# Design review: a nanobody against an archaeal DUF3303 domain-containing protein

Target sequence: MMAIMFFAYKELSEEEEEQAGKEWDELLEKLPEGIEITTVDHAFGTEYNGFLIIEAADFQTYLRFWKSLKDDIRWYVSRTRTIIGTER

Starting nanobody (VHH): QVQLVESGGGLVQAGGSLRLSCAASGFTFSDGYMHWYRQAPGKEREWVAAIGYSSGKTHYADSVKGRFTISRDNAKNTVYLQMNSLKPEDTAVYYCNVDLDINIYYSSEYWGQGTQVTVSA

This is the structural model for those sequences.
Amino acid sequence: MMAIMFFAYKELSEEEEEQAGKEWDELLEKLPEGIEITTVDHAFGTEYNGFLIIEAADFQTYLRFWKSLKDDIRWYVSRTRTIIGTER
Amino acid sequence: QVQLVESGGGLVQAGGSLRLSCAASGFTFSDGYMHWYRQAPGKEREWVAAIGYSSGKTHYADSVKGRFTISRDNAKNTVYLQMNSLKPEDTAVYYCNVDLDINIYYSSEYWGQGTQVTVSA
């Protein structure tokens, strides 16, 4: 299954943005089995700054991951909007 | 209705301490990602601190690291900001904010009305 999570950044200092980037890179290195993420940054055409393409083995795997992802990133990511579907 | 009510602001001398409180209602508190922001006169609102859902992970702006502590009491639906070693530069209106996941598809944020903190030299 696939999720597309649109996100907007919070306004932070340069040092805080650098710390957020390090944490994001570490998160991507430690993704649980059955989760893959592609990050699309600097997106245009919406009020959001970018989006994640999240591939999950199944919906249960996505649900277990979803809350922990939000817990890790929410200090530097504000509004989110998610679309969920399956590959045809 | 989501409501956030800040309290505990006041006038304090430099080097002093204050503890701010934010009483939350109208949502399942453990689903709220909680923040403190502040806005000084003539300046943009700036982020101060954040505390995670049930994990309790905390994050701080560099300007307050080591001096401020955010905490939450889920039994009292309350978020706190303990402010120590206060400086005149900390003078601002302090706002409580929640990022609330309405469901797995979208989230929204809500603001309190603010509490004034004034730090005199």

The site on this DUF3303 domain-containing protein includes a helical stretch from Phe59 to Arg74, a loop carrying Trp75, a strand from Ser78 to Ile84, and residues between Lys10 and Glu23. All structures and binding changes here come from a computational model, and none is measured.

Numbering is sequential along each chain, with no antibody scheme applied. Residues belong to the nanobody unless labelled as the target's. Each trial edits the template, meaning the best design so far, and edits are carried forward only where stated.

## Trial 1: p.Gly52Phe and p.Tyr53Ser

Predicted binding, given p.Gly52Phe and p.Tyr53Ser in CDR2, drops. Phe52 fills in against target Asp71, Arg74 and Trp75, but Ser53 gives up the tyrosine's hold on target Lys67, Lys70 and Asp71. Tyr33 and Ala50 also leave target Trp75, so the new ring may displace useful packing.

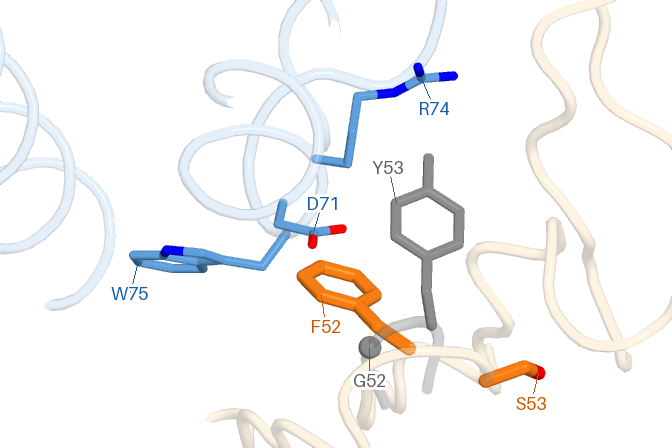
p.Gly52Phe and p.Tyr53Ser near target Asp71, Arg74 and Trp75, with the old binder laid onto the new pose, old side chains gray, new ones orange and target residues blue. In every panel, a dashed line is a polar contact in that particular model; the text counts only contacts that most of the models share.

## Trial 2: p.Lys57Arg

The p.Lys57Arg variant is predicted to bind about as well as the template. This CDR2 arginine keeps the lysine's salt bridge to target Asp72 and adds one to target Glu23, while Tyr53 loses its packing on target Lys67. An extra charge pair may earn little when water competes for both partners.

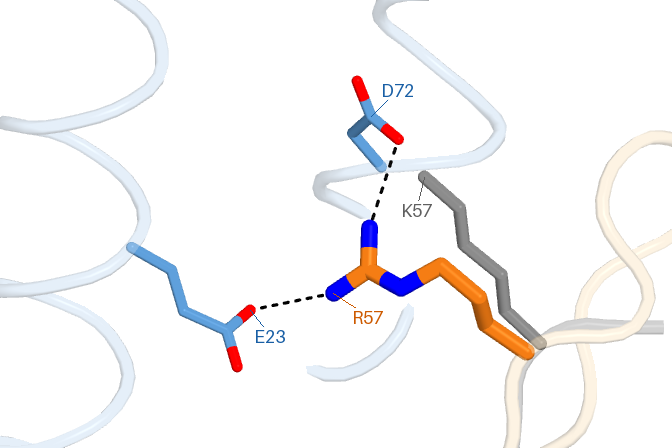
p.Lys57Arg with target Glu23 and Asp72.

## Trial 3: p.Tyr33Leu and p.Ser107Val

Relative to the template, p.Tyr33Leu with p.Ser107Val greatly weakens the predicted association. In the template, Tyr33 of CDR1 lies against target Asp71, Arg74 and Trp75, and Ser107 of CDR3 hydrogen-bonds to target Arg74 and Thr80. The variant cannot be placed reliably on the target, so its contacts are unknown and neither edit can be singled out.

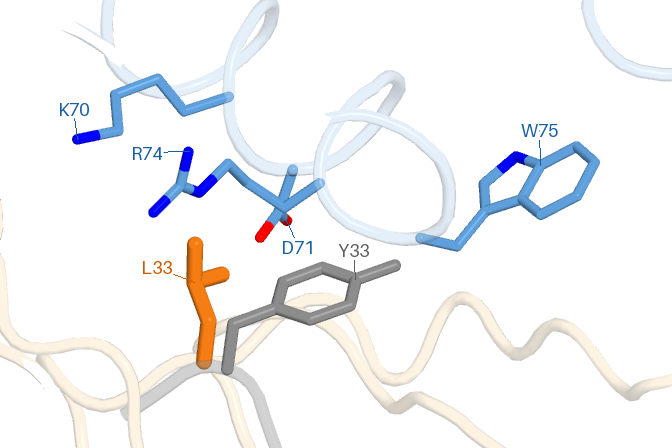
p.Tyr33Leu with target Lys70, Asp71, Arg74 and Trp75.

## Trial 4: p.Gly52Leu

Variant p.Gly52Leu shows a predicted loss in affinity. Leucine packs against target Asp71, which glycine only grazes, but Ala50 leaves target Trp75, and both Asp31 and Tyr53 lose contact with target Lys67. As with phenylalanine, bulk here seems to push neighbours out of place.

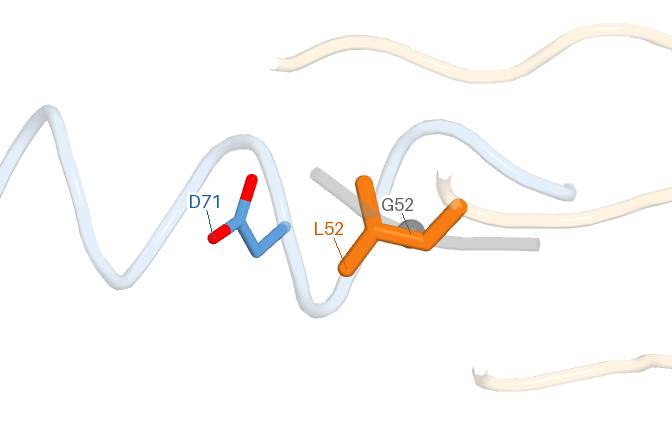
p.Gly52Leu with target Asp71.

## Trial 5: p.Tyr53Arg

With p.Tyr53Arg, predicted binding falls. Arginine forms a salt bridge with target Asp71 and a hydrogen bond to the backbone of target Lys67, but the ring's packing along that helix disappears. A positive charge may also sit poorly beside target Lys67 and Lys70.

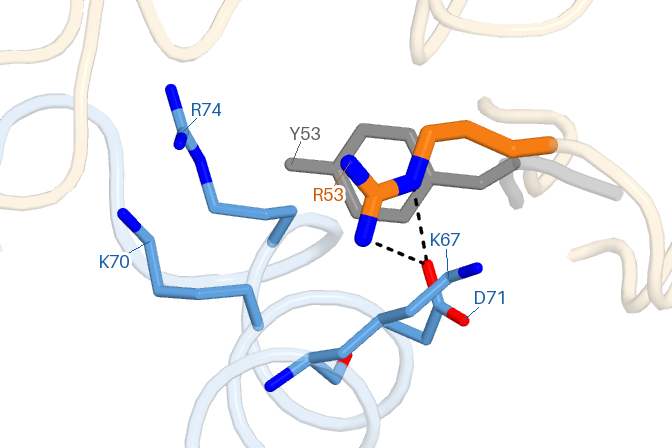
p.Tyr53Arg with target Lys67, Lys70, Asp71 and Arg74.

## Trial 6: p.Tyr33Asp

The p.Tyr33Asp variant is predicted to bind far worse. Aspartate makes a salt bridge with target Arg74, but it lies close to the equally negative target Asp71 and no longer packs on target Trp75. Repulsion and lost aromatic surface probably outweigh the new charge pair.

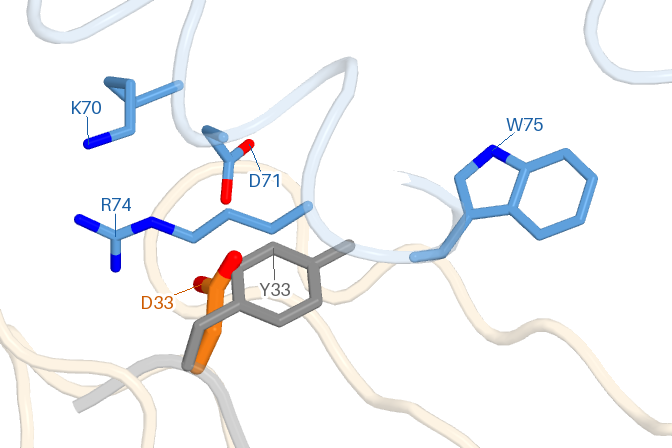
p.Tyr33Asp with target Lys70, Asp71, Arg74 and Trp75.

## Trial 7: p.Asp31Lys and p.Tyr53Pro

Against the template, p.Asp31Lys with p.Tyr53Pro weakens the modelled association. Reversing the charge at CDR1 position 31 removes the salt bridge to target Lys67, and the lysine finds no lasting partner. Pro53 only brushes target Asp71, where tyrosine packs along the helix. Either loss could be responsible.

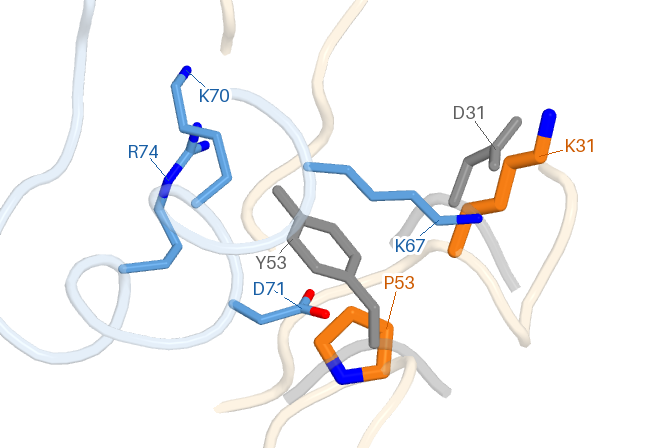
p.Asp31Lys and p.Tyr53Pro with target Lys67, Lys70, Asp71 and Arg74.

## Trial 8: p.Asp99Tyr and p.Tyr105Gln

For p.Asp99Tyr with p.Tyr105Gln, both in CDR3, computed affinity is essentially unchanged. Tyr99 trades salt bridges with target Lys10 and Arg74 for packing on target Arg74 and Ser78. Gln105 loses the ring's contact with target Ile84 but keeps the main-chain hydrogen bond to target Thr82. Both edits may be neutral, or they may cancel.

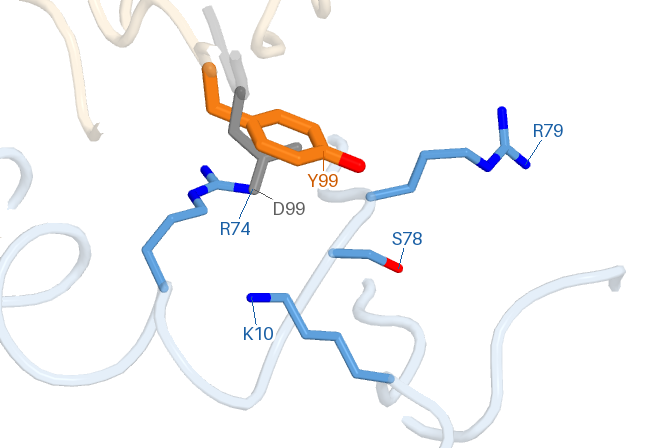
p.Asp99Tyr with target Lys10, Arg74, Ser78 and Arg79.

## Trial 9: p.Tyr53Arg and p.Ile104Met

Given p.Tyr53Arg and p.Ile104Met, predicted binding declines. In CDR3, methionine keeps isoleucine's hydrophobic contacts with target Phe59, Trp66 and Ile84 and also reaches target Leu63. Arg53 again gives up the ring's packing. Since that edit fares worse alone too, methionine may be harmless, though it does not rescue the design.

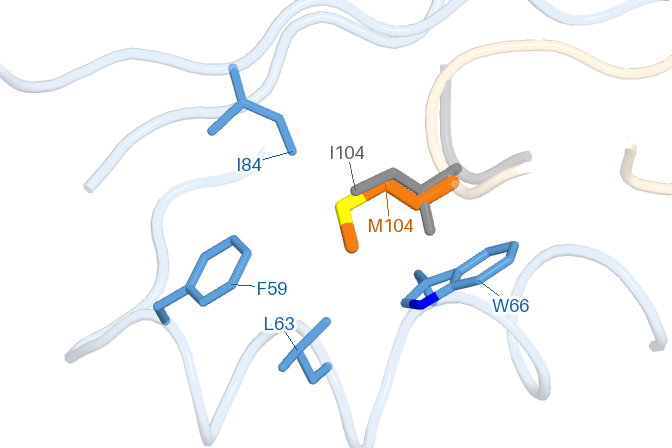
p.Ile104Met with target Phe59, Leu63, Trp66 and Ile84.

## Trial 10: p.Ser107Thr

The p.Ser107Thr variant is expected to bind much as the template does. Threonine keeps the hydrogen bonds to the backbone of target Thr80 but loses those to the side chains of target Arg74 and Thr80. Those bonds seem to contribute little, or a new one from the Asp99 backbone to target Arg74 compensates.

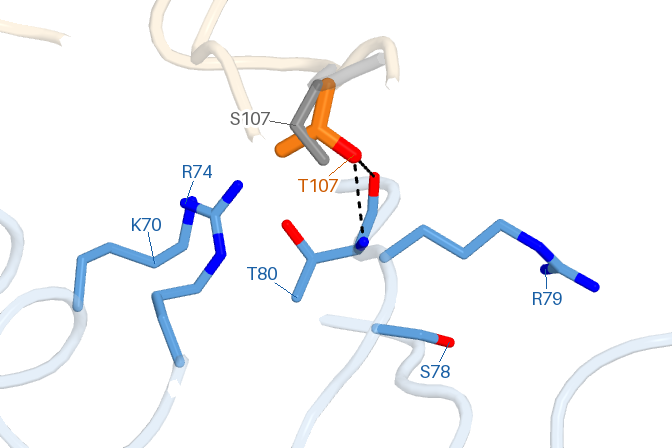
p.Ser107Thr with target Lys70, Arg74, Ser78, Arg79 and Thr80.

## Trial 11: p.Asp101Tyr

Relative to the template, p.Asp101Tyr sharply weakens the predicted association. Asp101 of CDR3 rests on target Trp66 and forms salt bridges with target Lys70 and Arg74. Tyrosine removes the charge and may be too large for the space, but no trustworthy model of the complex emerges to confirm a cause.

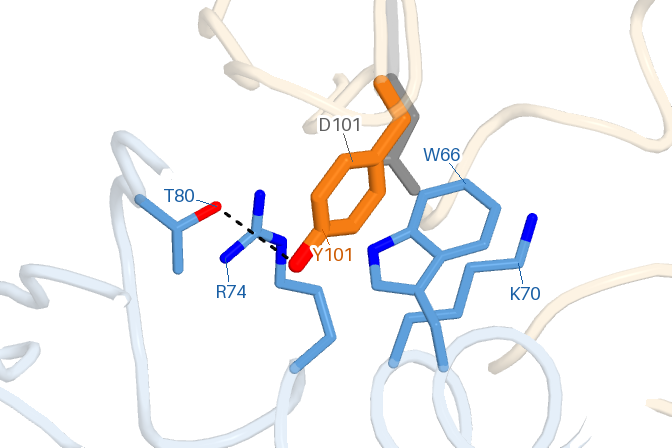
p.Asp101Tyr with target Trp66, Lys70, Arg74 and Thr80.

## Trial 12: p.Ala50Val

Variant p.Ala50Val brings a large predicted loss in affinity. This CDR2 position still packs on target Trp75, but Tyr33 no longer does, and Asp31 and Tyr53 lose contact with target Lys67. Valine's branched side chain probably crowds a close fit around the tryptophan.

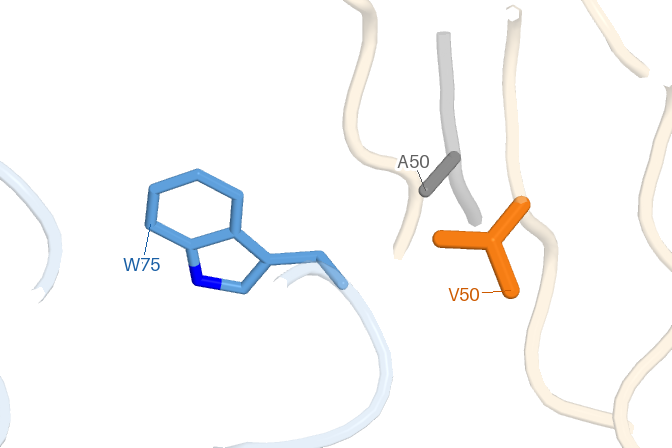
p.Ala50Val with target Trp75.

## Trial 13: p.His35Gln

Predicted binding, given p.His35Gln, rises, and this variant becomes the template. The CDR1 histidine only skirts target Lys10, Arg74 and Trp75, whereas glutamine hydrogen-bonds to target Lys10. Its flexible amide plausibly reaches the lysine more easily than a rigid ring can. Tyr33 also gains a hydrogen bond to the backbone of target Trp75.

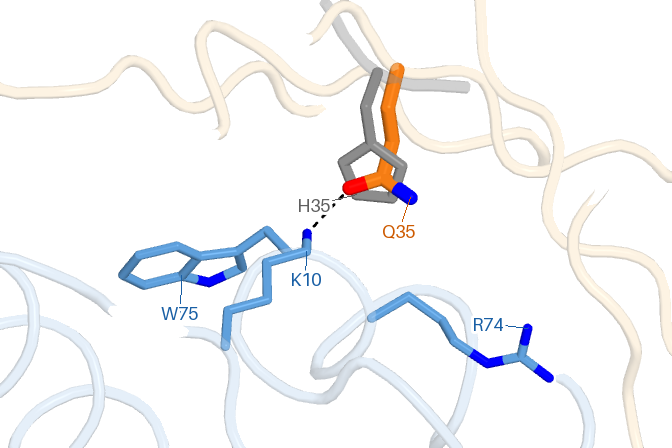
p.His35Gln with target Lys10, Arg74 and Trp75.

## Trial 14: p.Asp101Glu

The p.Asp101Glu variant is predicted to bind worse than the new template. Glutamate keeps the packing on target Trp66 and the salt bridges to target Lys70 and Arg74, so the contacts do not explain the loss. Together with the tyrosine result, it suggests limited room for a longer side chain.

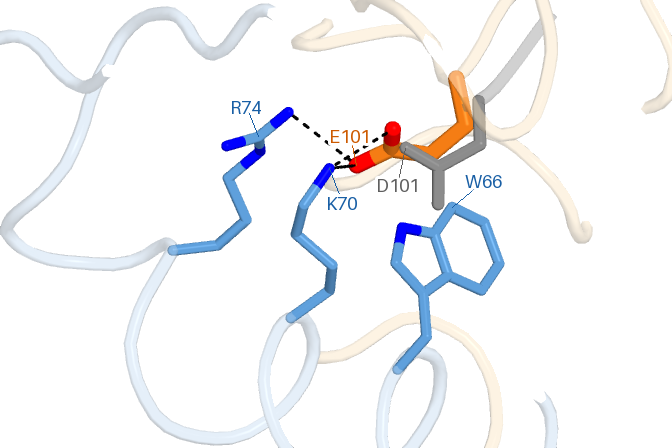
p.Asp101Glu with target Trp66, Lys70 and Arg74.

## Trial 15: p.Tyr53Phe and p.Ser54Gly

Compared with the template, p.Tyr53Phe with p.Ser54Gly weakens the computed association. Both original CDR2 residues pack on and hydrogen-bond to target Asp71, and both replacements hardly reach it. The hydrogen bond from Tyr53 to the backbone of target Lys67 also goes. The missing tyrosine hydroxyl, a more flexible loop, or both could be the cause.

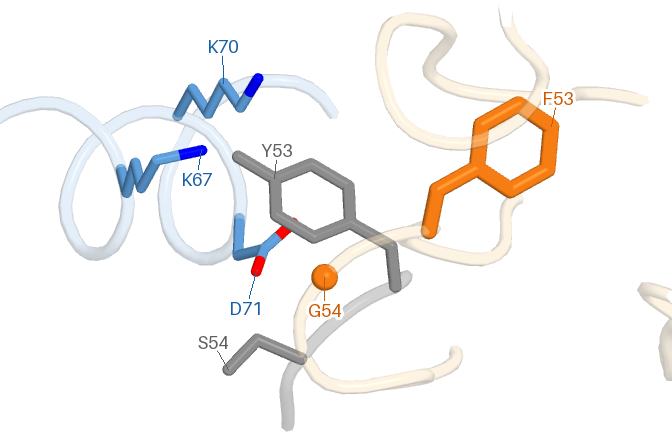
p.Tyr53Phe and p.Ser54Gly with target Lys67, Lys70 and Asp71.

## Trial 16: p.Tyr33Pro

For p.Tyr33Pro, the prediction is a large loss in affinity. Proline still packs on target Arg74 but abandons target Asp71 and Trp75, including the hydrogen bond to the latter's backbone. Contacts from Tyr53, Asp101 and Ile104 are lost too, suggesting that the tyrosine helps seat the other loops.

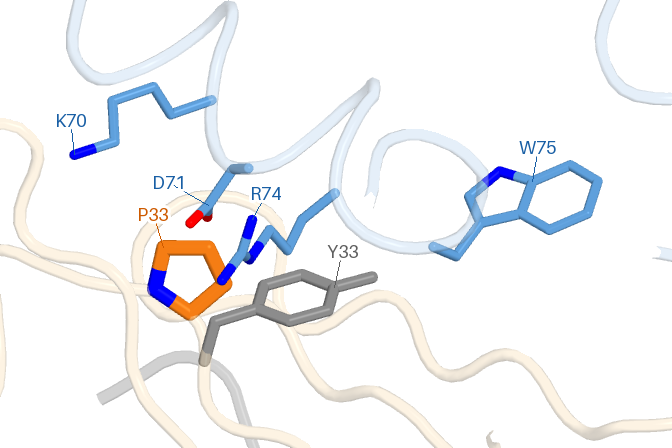
p.Tyr33Pro with target Lys70, Asp71, Arg74 and Trp75.

## Trial 17: p.Asp101Thr and p.Ser107Ile

Given p.Asp101Thr and p.Ser107Ile, predicted binding rises, and both edits join Gln35 in the template. Ser107 makes only slight contact in the outgoing template, whereas isoleucine packs on target Arg74, Val77, Arg79 and Thr80, with a backbone hydrogen bond to the last. Thr101 gives up the salt bridges to target Lys70 and Arg74, while Asp99 picks up one to target Lys70. The added packing is a plausible source of the gain, but neither edit is tested alone.

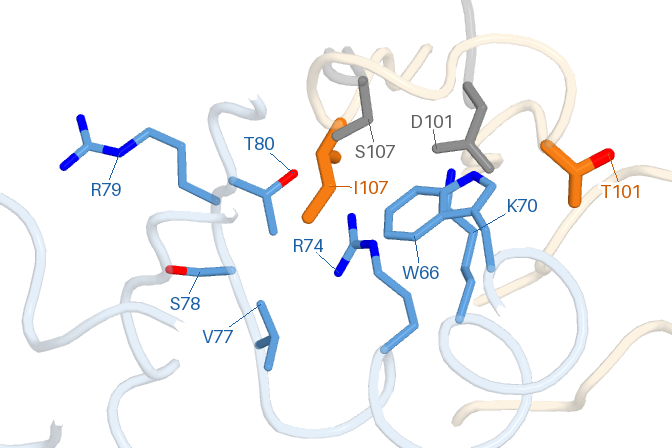
p.Asp101Thr and p.Ser107Ile with target Trp66, Lys70, Arg74 and Val77 through Thr80.

## Trial 18: p.Tyr105Trp

The p.Tyr105Trp variant is predicted to bind about as well as the template. Like tyrosine, tryptophan packs on target Ile84 and pairs its backbone with target Thr82. With glutamine also tolerated in a paired edit, this position seems to work mainly through its main chain.

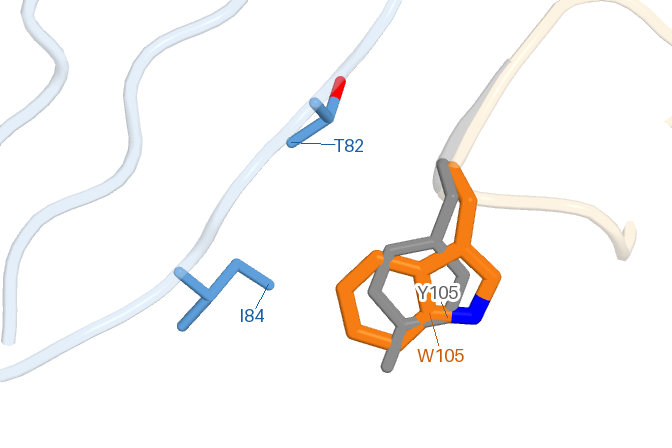
p.Tyr105Trp with target Thr82 and Ile84.

## Trial 19: p.Ile107Pro

Relative to the template, p.Ile107Pro weakens the predicted association. Isoleucine's broad packing shrinks to a glancing contact with target Thr80, and the backbone hydrogen bond disappears. Proline has no amide hydrogen to donate, which probably makes it a poor partner for the target's strand.

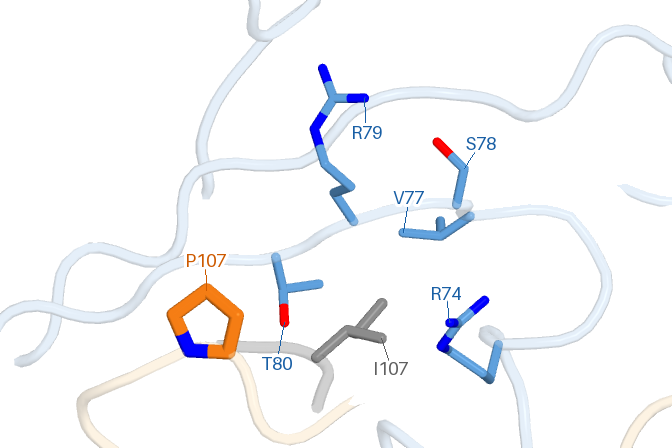
p.Ile107Pro with target Arg74 and Val77 through Thr80.

## The best design

The best design carries p.His35Gln, p.Asp101Thr and p.Ser107Ile. It is predicted to bind far better than the starting nanobody, with a confidently modelled interface.

Final sequence: QVQLVESGGGLVQAGGSLRLSCAASGFTFSDGYMQWYRQAPGKEREWVAAIGYSSGKTHYADSVKGRFTISRDNAKNTVYLQMNSLKPEDTAVYYCNVDLTINIYYISEYWGQGTQVTVSA

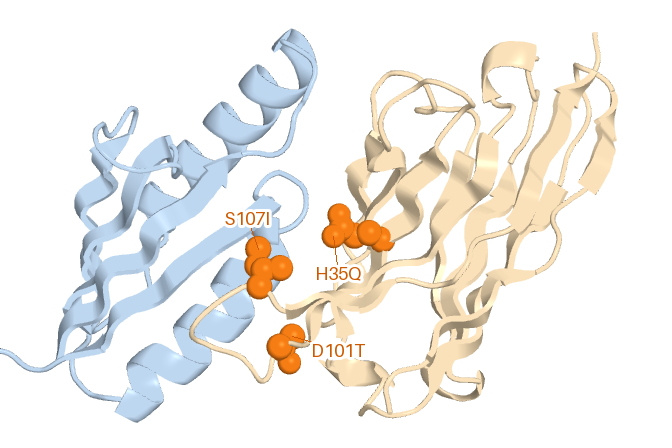
The whole final complex, with the target pale blue, the nanobody pale orange and side chains that differ from the start as orange spheres.

## What this target wants from a binder

The predictions favor a close fit around target Asp71, Arg74 and Trp75, with tyrosine at nanobody position 33, alanine at 50 and glycine at 52. Framework Trp47 and CDR2 His59 also pack on the target tryptophan, though neither is varied. Tyrosine is preferred at 53, along the helix, and glutamine at 35, facing target Lys10.

In CDR3, they favor a hydrophobic side chain at 104 against target Phe59, Leu63, Trp66 and Ile84, and backbone hydrogen bonds from 105 and 107 to the target's strand. Isoleucine at 107 with compact threonine at 101 is the best pairing tried, leaving Asp99 to form salt bridges with target Lys70 and Arg74.

The predictions argue against replacing Tyr33 or Tyr53, adding bulk at 50 or 52, placing a long or large side chain at 101, and putting proline at 107. They also give little reason to chase extra salt bridges: those introduced at 33, 53 and 57 bring no predicted gain, and the first two come at the expense of aromatic packing.